# Side Chains at a Helix-and-Strand Surface: A Nanobody against a YqaJ Recombinase-Domain Protein

Target, a YqaJ viral recombinase domain-containing protein from Aphidinae: MESIAIQCLETTLGQKVSSCGLIVDQSIPYFAASPDGLIGDDCLVEIKCPYSAKDHTTIIDAINDKKIKCLKINKKSNEPELKRTHDYYYQIQGQLHITKKSYCYFVVFSENWIHIERVVYNDEFWQNEMCTKLKRSVFKILLLLKNSNNNKTIFIVLLQIKHYLHDY

Starting design, a nanobody (VHH) of 116 residues: QVQLQESGGGLVQPGGSLRLSCAASGDTSKILVNGWYRQSPGKQRELVATIIKGGTKHHVYSVKGRFTISRENAKNAWYLQMNSLKPEDTGVYYCHALSRSSGSSWGQGTQVTVSS

Predicted starting complex, target first:
């Protein structure tokens, strides 16, 4: 499923997606990113394959039936777009900040359709919406680590998945 | 399992227009991406434009604003409208389809020559 989505993205853009490992934030070492791929020196790839939308023949019908909750229909363009309030937008902005990359191709792939969207790093969003919330959650986790002597590799994984927002 | 046939190439003066067509046959229901590529003399084949299942289009920077890809699902056909042609657009144009079931399929190519 993900490999087919990568092939579609490569074909659509005429660019190669390379693999990458875990990238740890230089300033906050318990923040890390594991994007699904890289394009060139400045672009991340993030792929979602929602099972709940597999039976819809069009992406518009899947969005209207609430089977793809991360997307909305832009009223001006009438095109699907990633909701800025969804955890996937937060994940992408966090990954772009950690990796120092300028944009991400966000891909939503299903049996009958594919959505490819270019999401640009938004430093204002990082500073105003994410940085404070992440620091607040990190203080809670640091207090737990101090008490338990546990190495919390889970922090790194949470930055790669939407669930790092559970502490908000 | 998907066969592709291009048409519409030819000789045209700079500034002119051409419309390329690609007709697909075989198992076309699994096509995810339709595309146009070109190969200039002495160069590698390069992407020109794509349209994905669902309708979103991508054009490479060198043709953006001049070329437009479109698709007619009922005819299993897609097109490349080429306006404001330049000599550097000269080459063999290939249609391409990426199928979930059979991978990449290519046409045989159609020559486009832009010369005064």
């Amino acid at each position: 499923m993900e490999s087919i989505a990568i092939q579609c993205l490569e074909t659509t853009l005429g660019q190669k997606v390379s693999s990458c490992g875990l990238i740890v934030d230089q300033s906050i070492p318990y923040f890390a990113a594991s994007p699904d791929g890289l394009i060139g020196d400045d672009c991340l790839v993030e792929i979602k394959c929602p099972y709940s939308a597999k039976d819809h023949t069009t992406i518009i019908d899947a969005i209207n039936d609430k089977k793809i909750k991360c997307l909305k229909i832009n009223k001006k363009s009438n095109e699907p777009e990633l909701k800025r309030t969804h955890d996937y937008y937060y994940q992408i902005q966090g990954q772009l900040h950690i990796t120092k990359k300028s944009y991400c191709y966000f891909v939503v792939f299903s049996e009958n359709w594919i959505h490819i969207e270019r999401v640009v790093y938004n430093d204002e969003f990082w500073q105003n919406e994410m940085c404070t919330k992440l620091k607040r959650s990190v203080f809670k986790i640091l207090l737990l680590l101090k008490n338990s002597n546990n190495n919390k590799t889970i922090f790194i994984v949470l930055l790669q998945i939407k669930h790092y927002l559970h502490d908000y | 399992q998907v066969q592709l046939q291009e048409s519409g190439g030819g000789l045209v003066q700079p500034g002119g227009s051409l419309r390329l067509s690609c007709a697909a046959s075989g198992d076309t229901s699994k096509i995810l991406v339709n595309g146009w590529y070109r190969q200039s003399p002495g160069k590698q084949r390069e992407l020109v434009a794509t349209i994905i299942k669902g309708g979103t289009k991508h054009h490479v920077y060198s043709v953006k604003g001049r070329f437009t890809i479109s698709r007619e699902n009922a005819k299993n056909a897609w097109y490349l409208q080429m306006n404001s042609l330049k000599p550097e657009d000269t080459g063999v144009y290939y249609c391409h389809a990426l199928s979930r079931s059979s991978g990449s399929s290519w046409g045989q190519g159609t020559q486009v020559t832009v010369s005064s």

Both chains are numbered sequentially from their first residue, so the nanobody numbers do not follow an antibody scheme. Every structure and outcome below is a computed prediction, not a laboratory measurement, and whether any of these designs really binds is unknown.

The site on the target combines a helix, a group of strands and the loops beside them. The helix contributes I4, Q7, C8, T11, T12 and L13; the strands contribute Y105, F109, S110, W113, I114 and I116; the loops add G14, E111 and N112. The surface is largely hydrophobic, with threonines on the helix and one acidic residue, E111.

In the starting model, CDR1 of the nanobody places L32 against target C8 and F109, and V33 against C8 and T11. In CDR2, T50 hydrogen-bonds to the backbone of target T12, I52 rests on T12, I114 and I116, K53 lies along N112 and W113, and H58 touches T12 and L13. In CDR3, L98 meets Q7, C8 and T11, while R100 pairs with E111. Each mutant is compared with the template, meaning the best-ranked design at that point.

## 1. T50L/R100H

Predicted affinity class for T50L/R100H: badly compromised. The template is unchanged. In the template, T50 contacts target T12 and hydrogen-bonds to its backbone, while R100 touches F109 and E111 and forms both a salt bridge and a backbone hydrogen bond with E111. The mutant's interface is not modelled reliably enough to read new contacts. A likely factor is lost polar pairing, since leucine cannot hydrogen-bond through its side chain and histidine carries less positive charge than arginine. The two effects cannot be separated.

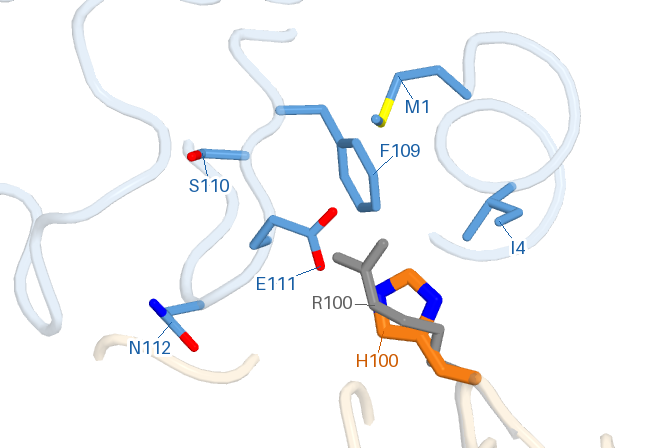
R100H, laid onto the earlier design's pose, near target residues I4, F109 and E111, with the old side chain gray, the new one orange and the target's residues blue. Dashes in these pictures mark polar contacts in a single prediction; the text goes by what most predictions agree on, which may be fewer bonds.

## 2. I52L/K53E

Per the model, binding after I52L/K53E, relative to the template, moves clearly downward. The template stays. L52 keeps the contacts of I52, with target T12, I114 and I116. E53 gives up N112, keeps W113, and gains contact with target T58 and a hydrogen bond to the backbone of I59. Elsewhere, V33 loses C8 and T11, although L32 and K30 gain contacts at N112. One plausible reason is charge: the substitution puts an acid where a base had been, on a surface that already carries E111. The pair does not show which substitution costs more.

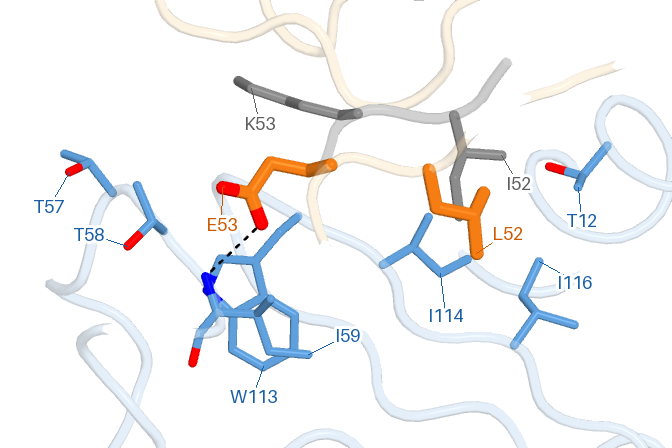
I52L and K53E beside target residues T58, I59, W113, I114 and I116.

## 3. I52V

One would expect the I52V mutant, compared with the template, to bind the target more tightly, by a plain margin. It becomes the new template. I52 touches target T12, I114 and I116; V52 keeps T12 and I114 but no longer reaches I116. Valine is one carbon smaller and equally hydrophobic, so the character of the contact is preserved. The contact list, which only shortens, does not explain the gain.

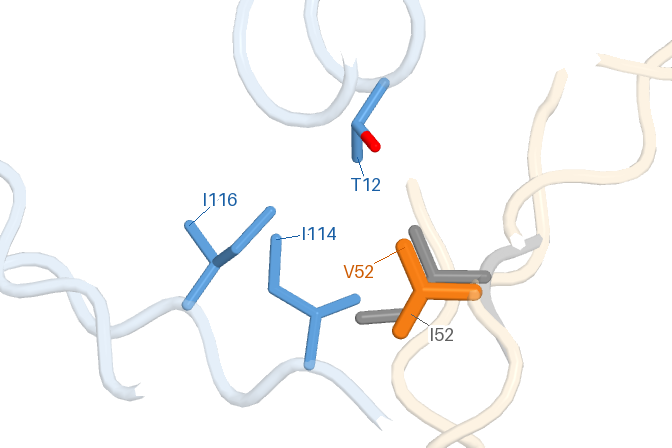
I52V against target residues T12, I114 and I116.

## 4. T56F

T56F is evaluated for its effect on binding to the target, and the computed call is strongly favorable. The substitution is carried forward. T56 makes only a marginal contact with target I116, whereas F56 lies against T12, L13, Y105 and I116, bridging helix and strands. Around it, V52 regains I116, L32 reaches W113, and K53 hydrogen-bonds to the backbone of N112. The probable reason is that a large aromatic side chain covers hydrophobic surface that threonine leaves exposed.

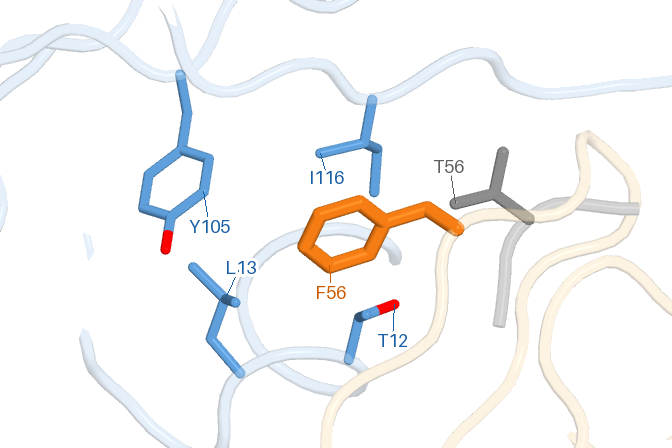
T56F among target residues T12, L13, Y105 and I116.

## 5. V33I/F56L

Where V33I/F56L is made, this binder's predicted affinity slips a long way. The template is retained. I33 keeps the contacts of V33, with target C8 and T11. F56 had touched T12, L13, Y105 and I116, but L56 holds only I116. The visible loss is therefore at position 56, where leucine is smaller than phenylalanine and lacks its aromatic ring. That makes F56L the likelier cause, though the pair alone cannot prove it.

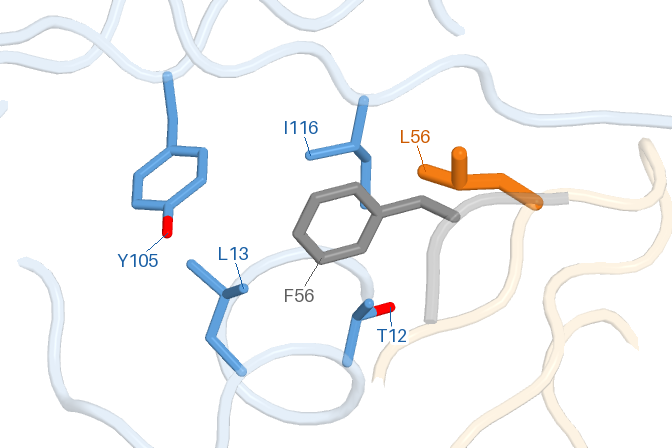
F56L beside target residues T12, L13, Y105 and I116.

## 6. H58F

Against the target, the H58F mutant is predicted to perform on par with the template, which is kept. H58 touches target T12 and L13 and hydrogen-bonds to the backbone of L13. F58 keeps both contacts but loses the hydrogen bond, as its side chain has no polar group. The extra hydrophobic character may offset that loss, leaving little net change.

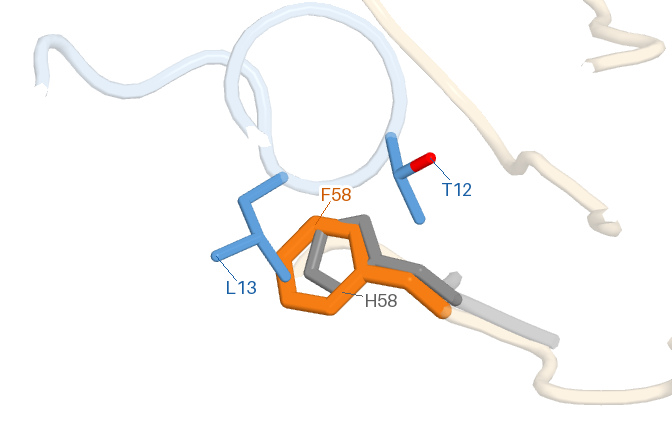
H58F against target residues T12 and L13.

## 7. S104N

Predicted affinity class for S104N: essentially unaltered. The template stays in place. S104 belongs to CDR3 but has no lasting contact with the target, and neither does N104. Exchanging one small polar side chain for another away from the interface gives the model little reason to change its view.

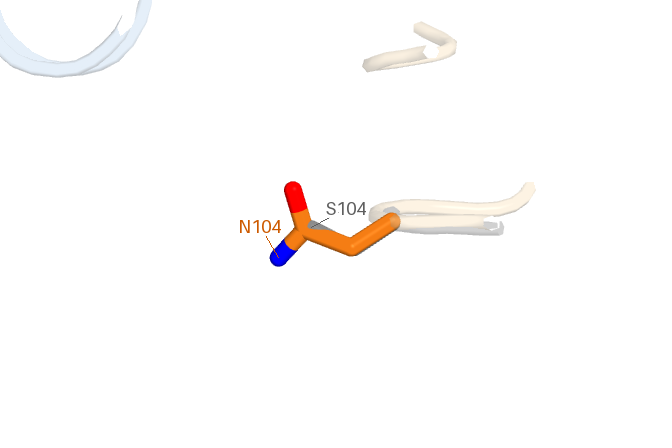
S104N in CDR3, with no target residue close enough to be drawn.

## 8. V52M/F56D

Per the model, binding after V52M/F56D, relative to the template, moves far downward. The template is not replaced. V52 had touched target T12, I114 and I116; M52 instead touches N112, W113 and I114. F56 had covered T12, L13, Y105 and I116; D56 meets only W113. The whole binder also settles differently, and T50 loses its hydrogen bond to the backbone of T12. Placing a charged aspartate where an aromatic ring met hydrophobic surface is a likely contributor, but the shifted pose and the second substitution prevent a clean assignment.

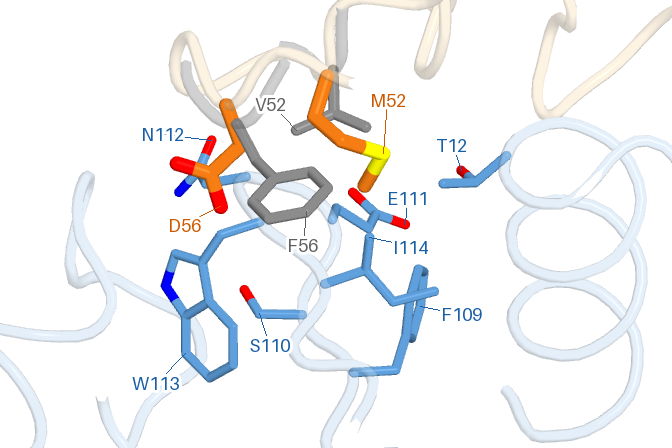
V52M and F56D near target residues T12, N112, W113 and I114, with the old binder laid onto the new pose.

## 9. F56N

One would expect the F56N mutant, compared with the template, to bind the target far more weakly. The template stands. F56 touches target T12, L13, Y105 and I116. N56 replaces all of this with a single hydrogen bond to the backbone of I116. Nearby, L32 loses W113, V52 loses I116, and H58 loses its hydrogen bond to the backbone of L13. With only one substitution made, the result belongs to position 56: a small polar side chain probably cannot repay the lost hydrophobic contact.

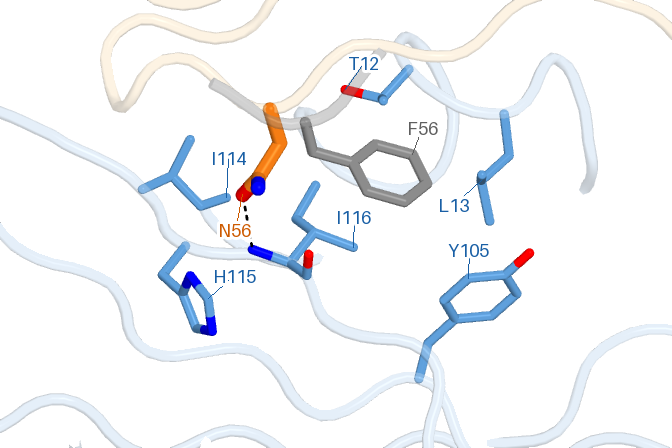
F56N beside target residues T12, L13, Y105 and I116.

## 10. L32I

L32I is evaluated for its effect on binding to the target, and the predicted call is neutral. The template does not change. L32, in CDR1, touches target C8, F109 and W113; I32 keeps all three and adds I114. Leucine and isoleucine are equal in size and both hydrophobic, which plausibly explains why this patch accepts either.

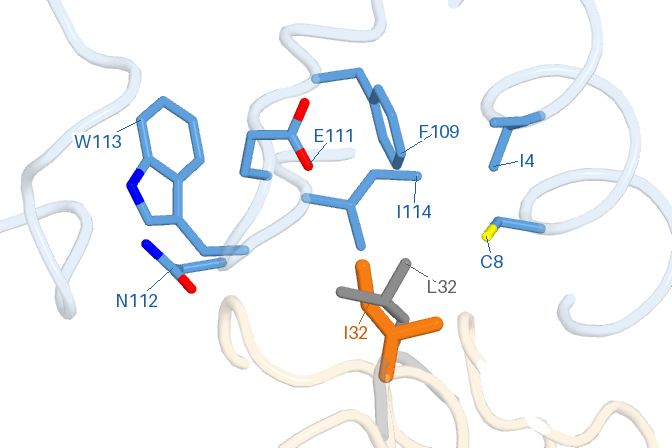
L32I among target residues C8, F109, W113 and I114.

## 11. F56T/R100L

Where F56T/R100L is made, this binder's predicted affinity plainly slips. The template is kept. T56 retains target I116 and hydrogen-bonds to its backbone, but loses the contacts of F56 with T12, L13 and Y105. L100 keeps the contacts of R100 with I4 and E111 but gives up the salt bridge and backbone hydrogen bond to E111. F56T exactly reverses the substitution of trial 4, so a loss from position 56 is expected. The share due to R100L remains unknown.

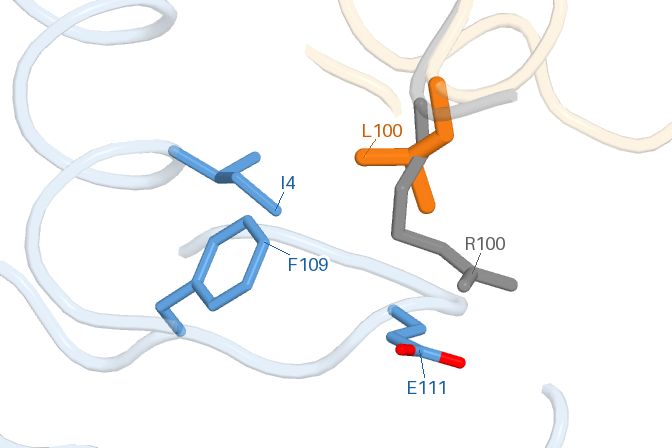
R100L near target residues I4, F109 and E111.

## 12. V33Y/V52L

Against the target, the V33Y/V52L mutant is predicted to perform far worse than the template, which remains in use. V33 touches target C8 and T11, and V52 touches T12, I114 and I116. The model does not settle on a dependable placement for the mutant, so replacement contacts cannot be described. Both new side chains are larger than valine, and tyrosine much larger, so crowding is a reasonable suspicion. Neither substitution can be singled out.

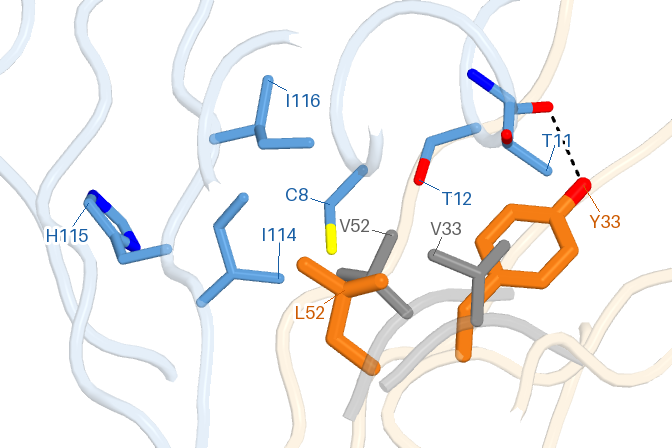
V33Y and V52L near target residues C8, T11, T12, I114 and I116.

## 13. F56Q/L98Y

Predicted affinity class for F56Q/L98Y: compromised, by a plain margin. The template is unchanged. F56 loses target T12, L13 and Y105 on becoming Q56, which keeps I116 and hydrogen-bonds to its backbone. In CDR3, L98 touches Q7, C8 and T11; Y98 keeps Q7 and C8, adds a hydrogen bond to Q7, and drops T11. K53 also loses its hydrogen bond to the backbone of N112. Replacing an aromatic ring with a polar side chain probably contributes, but the effect of L98Y is not isolated.

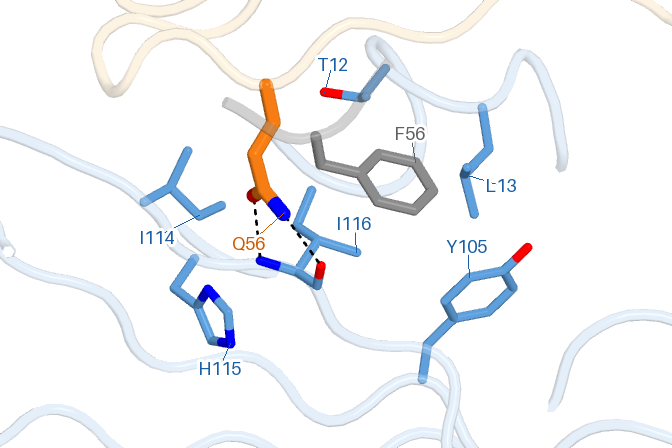
F56Q beside target residues T12, L13, Y105 and I116.

## 14. G54S

Per the model, binding after G54S, relative to the template, moves neither up nor down to any real extent. The template is retained. G54 joins target I114 through a hydrogen bond between the two backbones. S54 instead uses its side chain to hydrogen-bond to the backbone of I114 and to H115, and it also touches I59, P80 and H115. K53 loses contact with N112, while K30 and L32 gain it. The added contacts bring no predicted benefit, perhaps because one polar link largely replaces another.

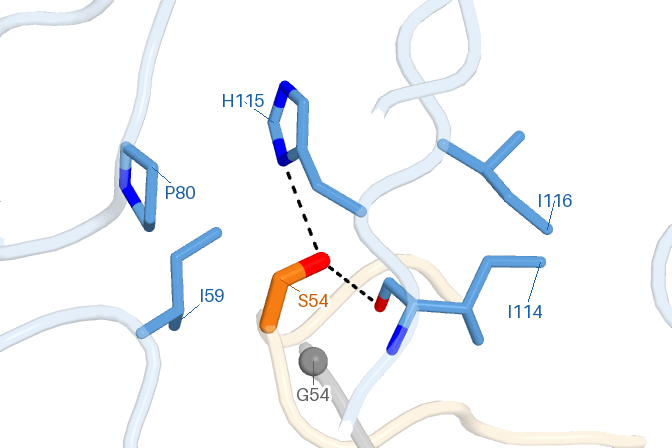
G54S near target residues I59, P80, I114 and H115.

## 15. T50H/R100I

One would expect the T50H/R100I mutant, compared with the template, to bind the target more tightly, by a plain margin. Both substitutions enter the new template. T50 touches target T12 and hydrogen-bonds to its backbone; H50 touches T11 and T12 and hydrogen-bonds to the backbone of both. I100 keeps the contacts of R100 with I4 and E111 but loses the salt bridge and the hydrogen bond to the backbone of E111. L32 exchanges W113 for E111 and N112. The additional hydrogen bonding of histidine may outweigh the lost charge pairing, although the pair does not reveal how the gain is divided.

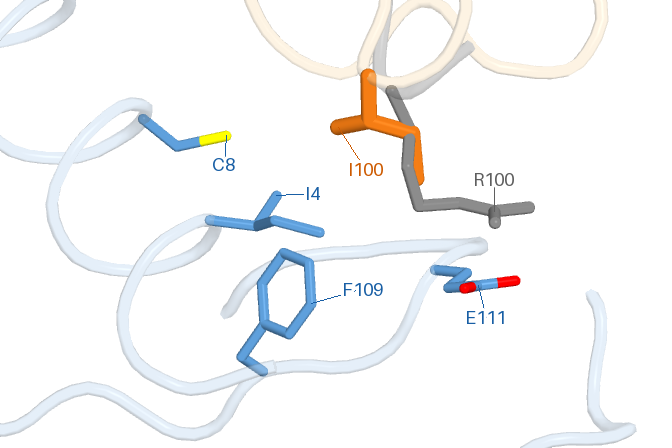
R100I near target residues I4, F109 and E111.

## 16. V52F

V52F is evaluated for its effect on binding to the target, and the computed call is strongly unfavorable. The template stays. V52 touches target T12, I114 and I116. No trustworthy arrangement emerges for F52, so its contacts cannot be compared. As a single substitution, however, it isolates the position: phenylalanine is much larger than valine, and the space between helix and strands is probably too tight for it.

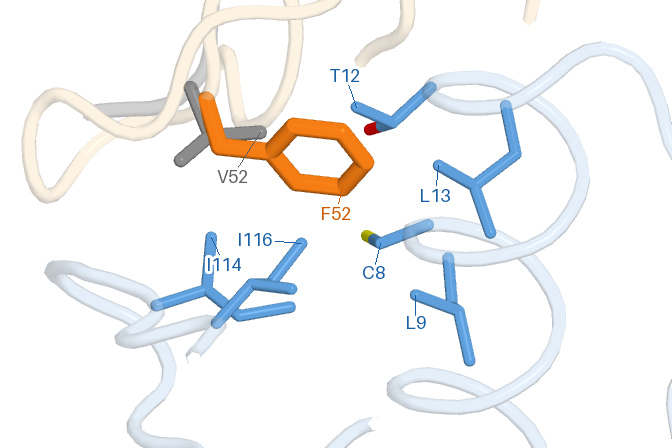
V52F, laid onto the earlier design's pose, near target residues T12, I114 and I116.

## 17. L32W/F56V

Where L32W/F56V is made, this binder's predicted affinity slips a long way. The template is kept. L32 touches target C8, F109, E111 and N112; W32 keeps only C8, adding I114 and a hydrogen bond to T12. F56 had covered T12, L13, Y105 and I116, while V56 has no steady contact at all. The binder also shifts on the target, and V33 loses C8 and T12. Valine is probably too small to replace phenylalanine, but the share due to L32W is unresolved.

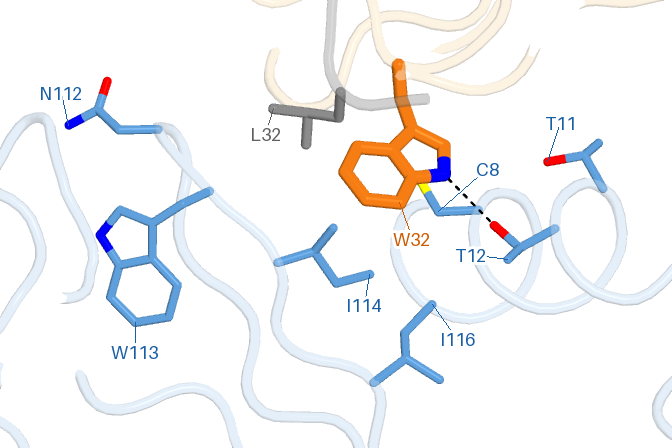
L32W among target residues C8, T12, W113 and I114.

## 18. F56L

Against the target, the F56L mutant is predicted to perform far worse than the template, which is unchanged. F56 touches target T12, L13, Y105 and I116; the model gives no reliable position for L56 from which to read contacts. Here the substitution stands alone, so the loss can be assigned to it. Leucine is hydrophobic, which suggests that hydrophobicity is not enough here and that the size or aromaticity of phenylalanine matters.

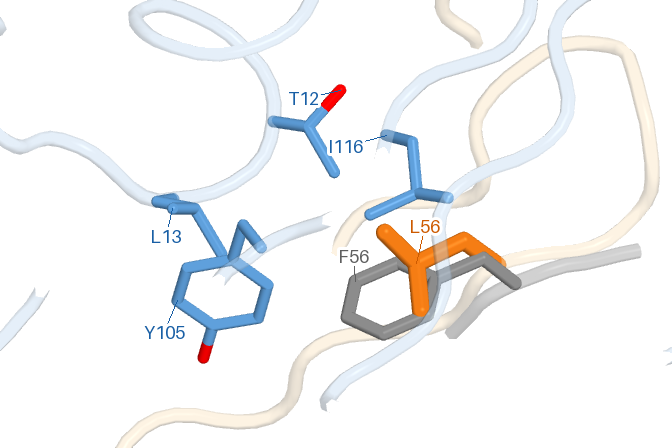
F56L, laid onto the earlier design's pose, beside target residues T12, L13, Y105 and I116.

## The resulting design

The best-ranked design carries T50H, I52V, T56F and R100I, and it is predicted to bind far better than the starting nanobody: QVQLQESGGGLVQPGGSLRLSCAASGDTSKILVNGWYRQSPGKQRELVAHIVKGGFKHHVYSVKGRFTISRENAKNAWYLQMNSLKPEDTGVYYCHALSISSGSSWGQGTQVTVSS

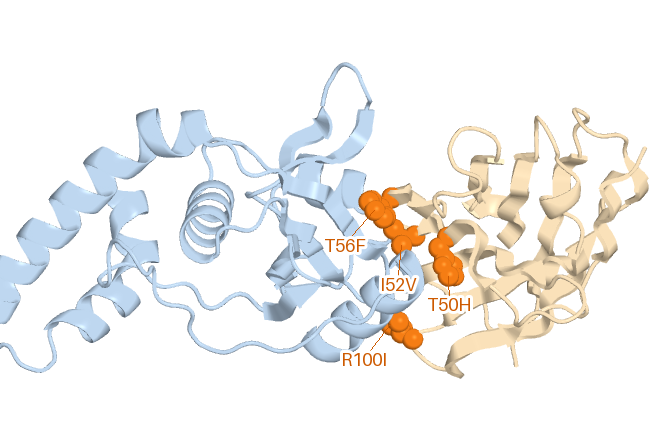
The whole final complex, with the target pale blue, the binder pale orange and the side chains that differ from the start shown as orange spheres.

## What this target wants from a binder

The predictions favor a binder whose CDR2 fills the hydrophobic surface between the target's helix and strands. Position 56 carries the clearest lesson. Phenylalanine, reaching T12, L13, Y105 and I116, is strongly preferred to threonine, asparagine and leucine in direct comparisons. Aspartate, glutamine and valine also appear in losing mutants, but only alongside other substitutions.

Position 52 favors a compact hydrophobic side chain. Valine ranks above isoleucine, and phenylalanine is strongly disfavored. Leucine and methionine are best avoided too, with less certainty, since each was tried only in a pair.

Histidine at 50 and isoleucine at 100 are favored together, the first hydrogen-bonding to the backbones of T11 and T12, the second resting on I4 and E111. Their separate contributions are unknown. The result does show that a salt bridge from position 100 to E111 is not essential; in the final model, K30 makes one instead.

At position 32, leucine and isoleucine serve equally well against C8 and F109, while tryptophan is doubtful. Valine at 33 and leucine at 98 are sensible to keep, as their replacements appear only in losing pairs. The same caution applies to K53, which lies near N112: glutamate there would add negative charge close to E111.

Some positions are more forgiving. G54 accepts serine, H58 accepts phenylalanine, and S104, which does not touch the target, accepts asparagine, all with little predicted change. New contacts at such places are not by themselves a sign of tighter binding. The predictions favor protecting F56 and the compact side chain at 52 first, and avoiding polar or undersized replacements at 56 and bulky ones at 52.